Q: What are the target and the starting design?

A: The target is a bacterial protein of the glyoxalase/bleomycin resistance protein/dioxygenase superfamily: MSHPVALRGLIQVAIVVEDIDKALDHWCELFAIERPQVRAMGLPNDDETYRGQPAHYGMRLAVIEVPGQQVVIELTEPDHHPSTFREFLDKHGEGVHHLGFAVEGRDAVVRDLAQHGHALRVEAFYPGGSWTVVDLEDVLGVNLNIKPA

The starting design is a 93-residue minibinder: GKKVNVKDVVKTLKRLKKMAKKAKKEGKPLPEKEISNEVKDLLEDIQEDKTLTKDDLKEINKALSDLFNAVLENVEEPDEDLRELIIVHRYGG

Co-folded model of the target and the binder:
Amino acid sequence: MSHPVALRGLIQVAIVVEDIDKALDHWCELFAIERPQVRAMGLPNDDETYRGQPAHYGMRLAVIEVPGQQVVIELTEPDHHPSTFREFLDKHGEGVHHLGFAVEGRDAVVRDLAQHGHALRVEAFYPGGSWTVVDLEDVLGVNLNIKPA
Amino acid sequence: GKKVNVKDVVKTLKRLKKMAKKAKKEGKPLPEKEISNEVKDLLEDIQEDKTLTKDDLKEINKALSDLFNAVLENVEEPDEDLRELIIVHRYGG
Repeated sequence: MSHPVALRGLIQVAIVVEDIDKALDHWCELFAIERPQVRAMGLPNDDETYRGQPAHYGMRLAVIEVPGQQVVIELTEPDHHPSTFREFLDKHGEGVHHLGFAVEGRDAVVRDLAQHGHALRVEAFYPGGSWTVVDLEDVLGVNLNIKPA
Repeated sequence: GKKVNVKDVVKTLKRLKKMAKKAKKEGKPLPEKEISNEVKDLLEDIQEDKTLTKDDLKEINKALSDLFNAVLENVEEPDEDLRELIIVHRYGG
């Protein structure tokens, strides 16, 4: 790998769930934390791809901050339309869908992974951010979300 | 909807970054509400313009990242509105 992902760049653990409200009841009770805001997000534009095809799905998500750490826990409940999250739920049930890493030279990292046979599972650009998931589930047990630092 | 001028957006984000750097240099409080309100307005305009390219969004997102890094060098615990914008920027998806 000409552009390796540094492990210290870990910023996110993303968990896909069937019912985010019930998941948050458990997280908030177990960890005694303030309930995070649940956001409804759709990807209505044509800029997201999922396994090379336009993606048209909605989701609800919440971010649980970890005090004193740059790493967050993200909970995502997808709708029933085809998506990377629905694929994961159908195959494995609830679990860690991806780990997010902040990297220098995101495009070069993604290209290098693709050249080594690890294709993009998701690519999206949105106001204020981006989401690029590399398909590594069968290699690492989780996918990687590669974010610019 | 109206078409967003990418250069004007980037210029605004750079001005906000300079404001954050100046506040840190002078030991003054960061005007967090002004920053969060201006960023919110820009992001709403960007969301409405369906003609923006990937390269346009990358340019805007880089300027936004530079702003938020400058904010976090100034303020350890940003207020709720500004923190929310940073979380979506860093962790969204």

All structures and binding outcomes here are computed predictions, not measurements.

Q: How does the binder sit?

A: Its second and third helices lie against the target's F125 to G129 stretch, where a strand runs into a loop. Its fourth helix and short tail reach across target strands bearing I11, Q12, V63, V72 and H98.

Q: Binder Y91, in helix 4, rests on target I11 and V72 and hydrogen-bonds to Q12 and Q70. Should Y91→W bind worse than the start?

A: No, it should bind about the same. Tryptophan keeps the I11, V72 and Q12 contacts and trades the bond to Q70's backbone for one to I11's. Either ring seems to suit this nonpolar patch.

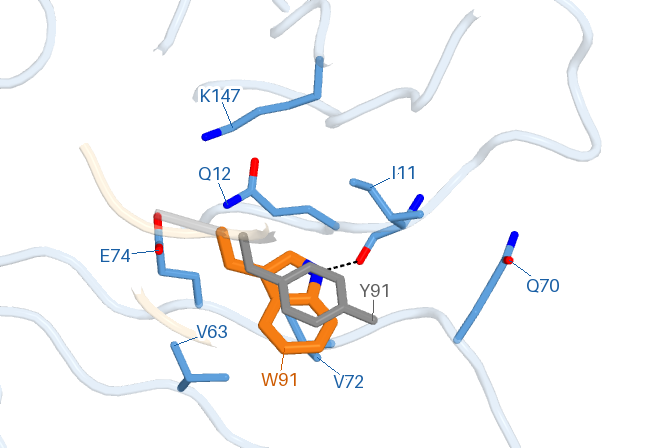
Y91→W near target I11, Q12 and V72, with the old side chain gray, the new one orange and target residues blue. Throughout, dashed lines are the polar contacts of just the one model drawn; some don't hold up in repeat predictions, and the text doesn't count them.

Q: Binder H89, also in helix 4, leans on target G128 and bonds to its backbone. True or false: H89→S + Y91→Q would cost some binding.

A: False; predicted binding is retained. Serine keeps the G128 bond, while glutamine still lies against I11 and V72 and bonds to I11 and Q12. Neither position appears to require a ring.

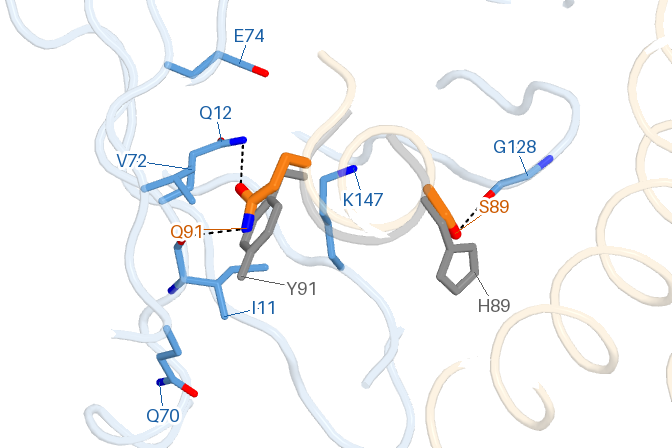
H89→S + Y91→Q with target I11, Q12, V72 and G128.

Q: Binder L43, in helix 2, sits against target P127 and G128. Is L43→P a gain-of-affinity mutation?

A: No, it reduces predicted affinity, and no reliable pose emerges. Proline lacks leucine's reach and a backbone NH, so it may both uncover the target loop and distort the helix.

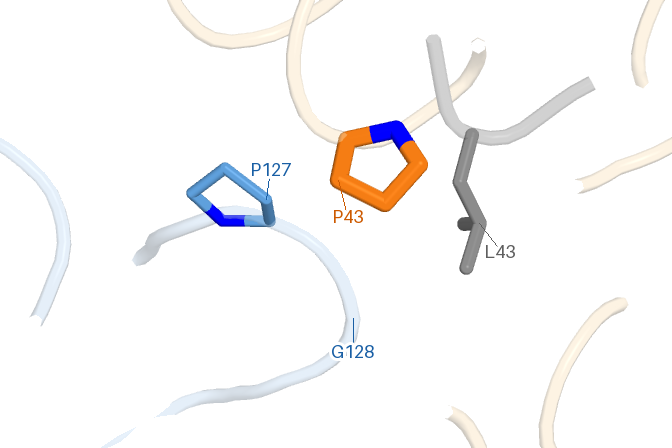
L43→P beside target P127 and G128.

Q: Binder E84, in helix 4, lies against target R39 and forms a salt bridge with it. Does E84→W leave binding intact?

A: Yes, essentially untouched in the prediction. Tryptophan rests on R39 without the charge pairing, which suggests that the bridge is dispensable.

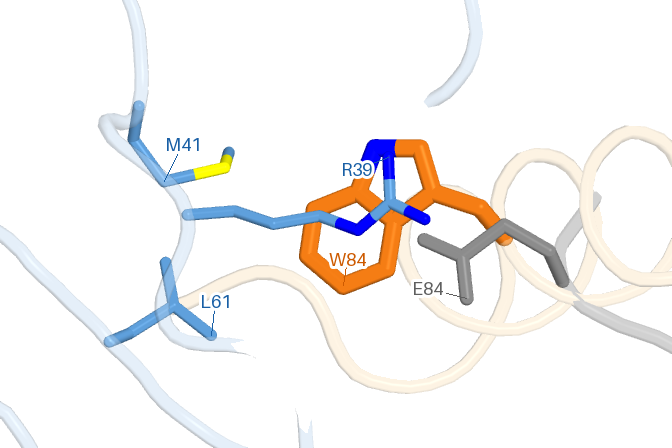
E84→W near target R39, M41 and L61.

Q: In helix 3, binder K58 pairs with target D107 and touches F125, close to the like-charged R106, while S65 grazes A149. In helix 4, R90 grazes target I11 and K147. Weaker or stronger: K58→R + S65→A + R90→A + Y91→W?

A: Predicted weaker, with no dependable pose. Y91→W is tolerated alone, so suspicion falls on the other mutations or the combination.

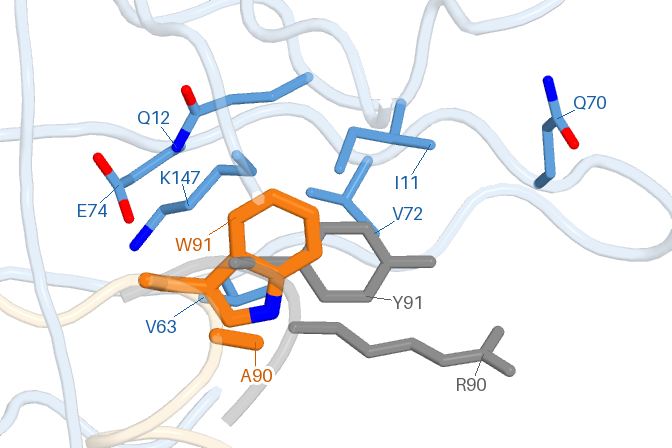
R90→A + Y91→W near target I11, V72 and K147.

Q: Binder L57, in helix 3, covers target F125 and Y126, and H89 bonds to G128. Would L57→Q + H89→I lose grip?

A: Yes, its modelled grip loosens. Glutamine keeps F125 but loses Y126; isoleucine touches G128 and bonds to Y126 through its backbone. A polar group may suit that aromatic surface poorly, though neither mutation is isolated.

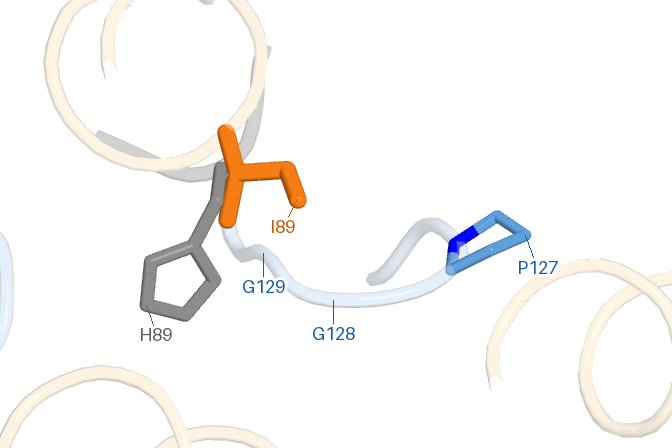
H89→I beside target P127, G128 and G129.

Q: In helix 3, binder N61 bonds to the backbone of target G128 and G129, L64 touches G128, and S65 grazes A149. E84 pairs with target R39. Should N61→D + L64→F + S65→N + E84→G bind worse than the best design so far?

A: No, it should bind similarly. Aspartate gives up those backbone bonds but pairs with target R106 and bonds to S130. Phenylalanine stays on G128, asparagine reaches P148 and A149, and glycine all but leaves R39. Gains and losses may cancel.

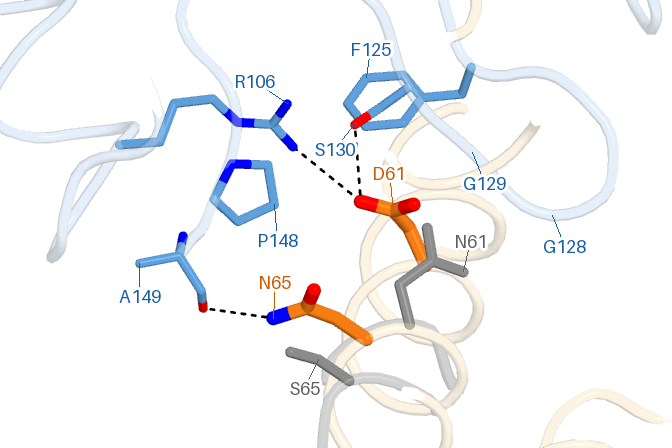
N61→D + S65→N with target R106, G129, S130, P148 and A149.

Q: Back to binder H89 and its bond to target G128. True or false: H89→T would cost some binding.

A: False; computed binding holds. Threonine touches G128 without the bond, so that bond seems optional. The binder's terminal G93 also trades its bond to target W131 for bonds to Q12, E74 and N145.

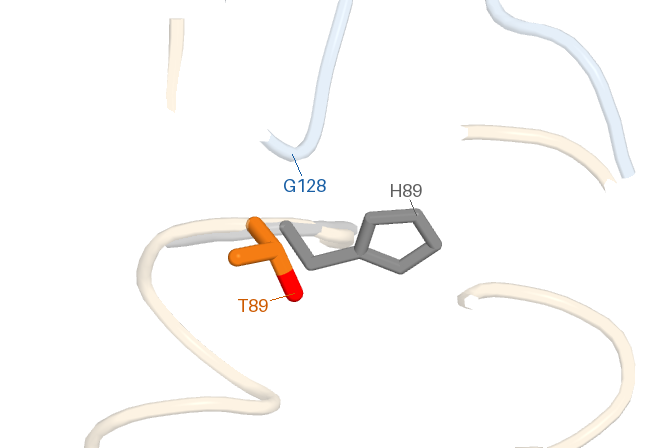
H89→T beside target G128.

Q: Binder L43 and L64 both touch the target loop at G128, E84 pairs with R39, and R90 grazes K147. Does L43→V + L64→E + E84→D + R90→E gain affinity?

A: No, predicted affinity falls, and the pose is too uncertain to read. Shortening one leucine and charging the other could weaken the hold on the loop, but the mutations cannot be separated.

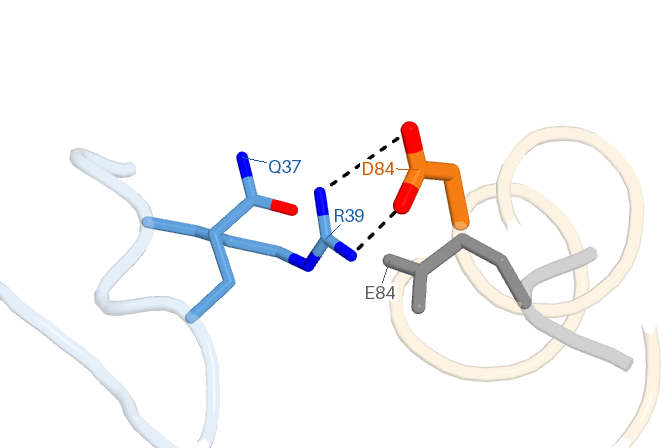
E84→D near target Q37 and R39.

Q: Binder K54, in helix 3, pairs with target E123 and lies on F125; I87, in helix 4, rests on target V63. Does K54→V + I87→S leave binding intact?

A: Yes, predicted binding hardly moves. Valine keeps F125 without the salt bridge, and serine only brushes V63. Neither loss seems critical.

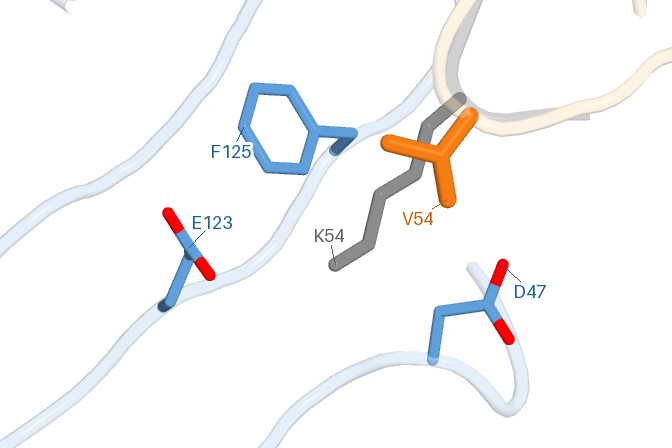
K54→V near target D47, E123 and F125.

Q: Binder I46, in helix 2, touches target P127, and E84 pairs with R39. Weaker or stronger: I46→A + E84→D?

A: Much stronger by prediction, making this the best design so far. Alanine still touches P127, while aspartate has no lasting target contact. Binder G93 bonds to target Q12, E74 and N145 in place of W131, but that also happens with H89→T, so the contacts do not explain the gain. Perhaps the smaller side chains let the binder settle better. Both carry forward.

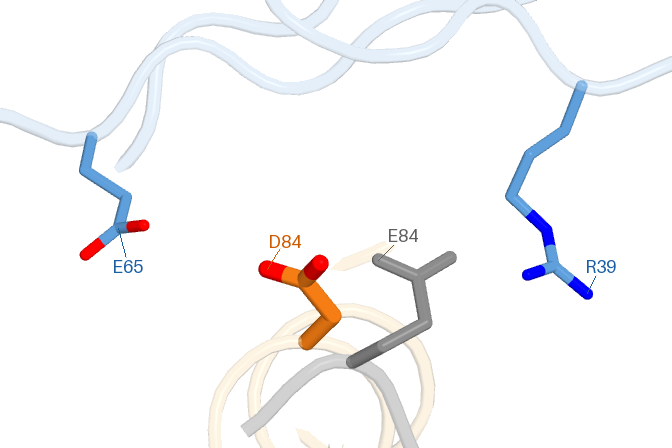
E84→D near target R39 and E65.

Q: On this new background, binder L43 still covers target P127 and G128, and R90 grazes I11 and K147. Would L43→F + R90→E lose grip?

A: Yes, its grip is expected to loosen. Both residues keep the same partners, so the contacts offer no explanation. The ring's shape or the reversed charge could be responsible.

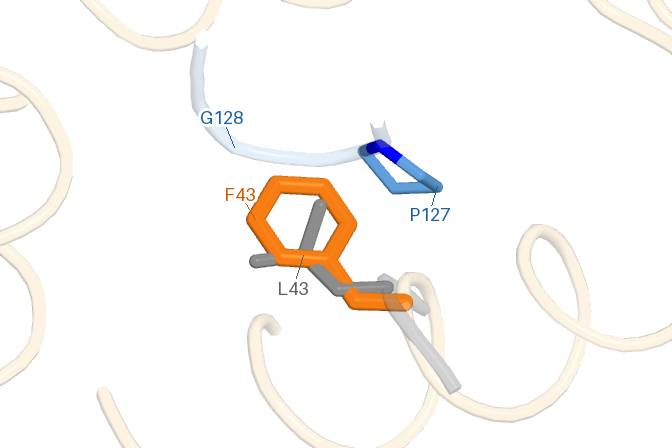
L43→F beside target P127 and G128, with the old binder overlaid on the new pose.

Q: Binder N61 now bonds to the backbone of target Y126, G128 and G129, and V88, in helix 4, brushes R39. L43 and R90 sit as before. Should L43→V + N61→Y + V88→E + R90→A bind worse than the best design so far?

A: Yes, it should bind far worse, and no convincing pose forms. Tyrosine may be too bulky where asparagine meets the loop's backbone, although L43→V and R90→A also occur in earlier weakened variants.

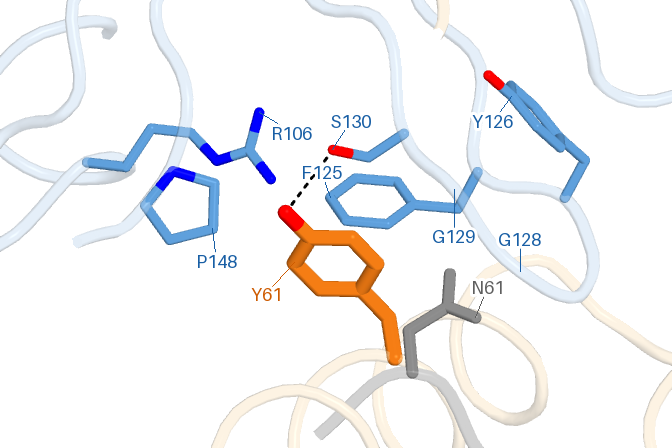
N61→Y near target Y126, G128 and G129.

Q: Binder K54 pairs with target E123, lies on F125 and now has a backbone bond to target D47. True or false: K54→E would cost some binding.

A: False; predicted binding survives the charge reversal. Glutamate keeps only the F125 contact. As with valine, contact with the ring seems sufficient here.

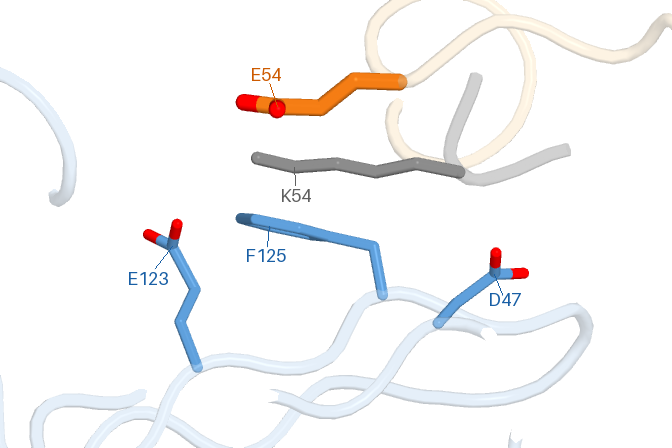
K54→E with target D47, E123 and F125.

Q: Binder L43 and L57 cover the target's F125 to G128 stretch, Y91 rests on I11 and V72, and G92, in the tail, bonds to K147. Does L43→Q + L57→Y + Y91→L + G92→A gain affinity?

A: No, predicted affinity drops sharply. Glutamine loses G128, tyrosine keeps its predecessor's partners, leucine loses I11, and alanine reaches M41 but drops the K147 bond. Binder G93 also lets go of target Q12 and E74. Both the loop contact and the tail's anchoring appear to suffer, with no single culprit.

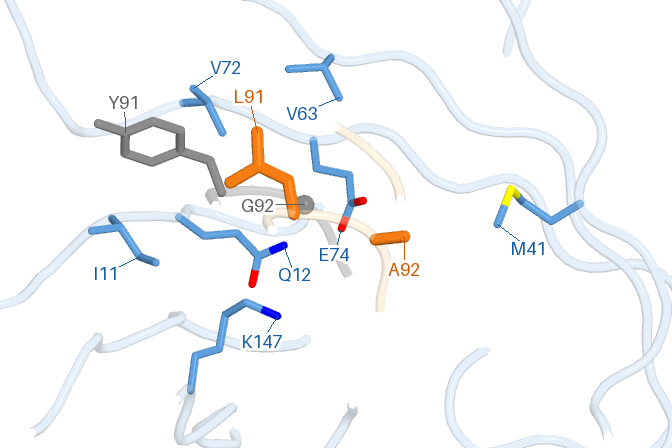
Y91→L + G92→A near target I11, M41, V72 and K147.

Q: Binder G93 bonds through its backbone to target Q12, E74, H98 and N145. Does G93→A leave binding intact?

A: Yes, and it improves predicted binding. Alanine keeps those bonds and sets its methyl group against target W131, probably filling space that glycine leaves empty. It joins the best design so far.

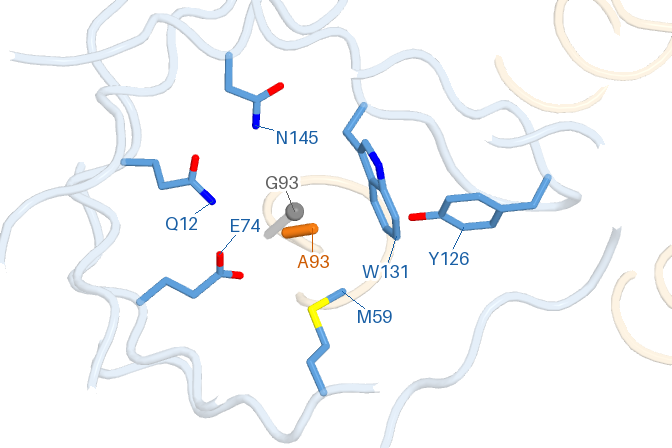
G93→A with target Q12, E74, W131 and N145.

Q: Binder Q47, in helix 2, grazes target P127, and L72, in helix 3, has no lasting target contact. Y91 rests on target I11 and V72, and G92 bonds to K147. Weaker or stronger: Q47→K + L72→E + Y91→W + G92→I?

A: Predicted stronger, and all of them carry forward. Lysine settles on P127, glutamate stays off the interface, and tryptophan covers I11 and V72. Isoleucine reaches M41 and L61 while keeping the K147 bond, although binder A93 loses its bond to target E74. The added nonpolar contact plausibly helps, but no mutation can take sole credit.

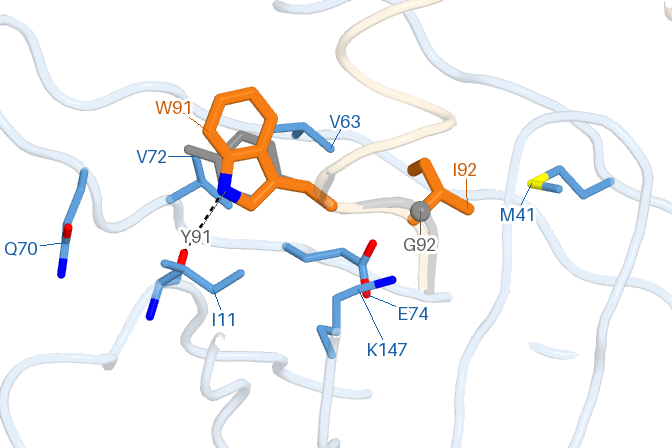
Y91→W + G92→I near target I11, M41, V72 and K147.

Q: Binder K47 now lies on target P127. Would K47→V lose grip?

A: Yes, its modelled grip loosens. Valine still touches P127, so the contacts do not explain the loss. Its short, branched side chain may suit the helix less well than lysine or glutamine.

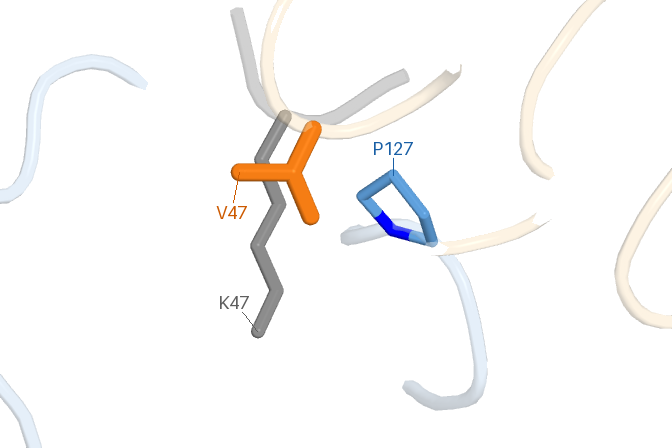
K47→V beside target P127.

Q: Which design comes out best overall?

A: The one with I46→A + Q47→K + L72→E + E84→D + Y91→W + G92→I + G93→A. It is predicted to bind far better than the start, with a confidently modelled interface in which binder D84 does pair with target R39.

Its sequence is: GKKVNVKDVVKTLKRLKKMAKKAKKEGKPLPEKEISNEVKDLLEDAKEDKTLTKDDLKEINKALSDLFNAVEENVEEPDEDLRDLIIVHRWIA

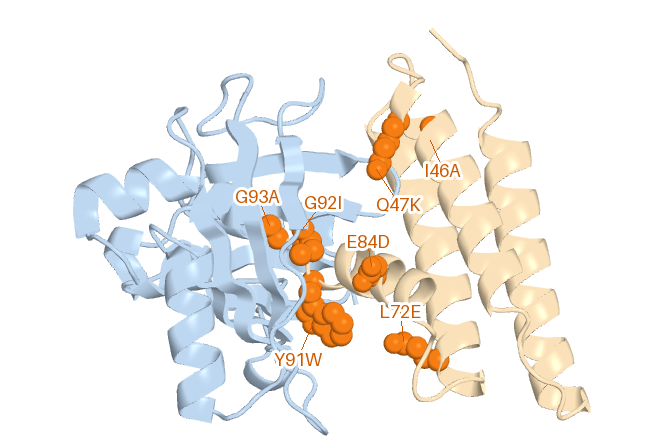
The whole final complex, with the target pale blue, the binder pale orange and side chains that differ from the start as orange spheres.

Q: What does this target want from a binder?

A: The predictions favor close cover of target F125 to G129: leucines at binder 43 and 57, alanine at 46 (introduced together with aspartate at 84), lysine over valine at 47, and a compact hydrogen-bonding residue at 61.

On the target's strands, they favor a binder tail that keeps its backbone bonds to Q12, H98, N145 and K147 while adding nonpolar contact. The best design places W91 on target I11 and V72, I92 on M41 and L61, and A93 on W131, the last being the only gain traced to a single mutation.

Binder positions 54, 84 and 89 look permissive, and the salt bridges to target E123 and R39 appear optional. The predictions argue against proline at 43 and valine at 47. They also suggest caution in replacing binder L43, L57 or R90 at all: every variant that does so is predicted weaker, though usually with other mutations present.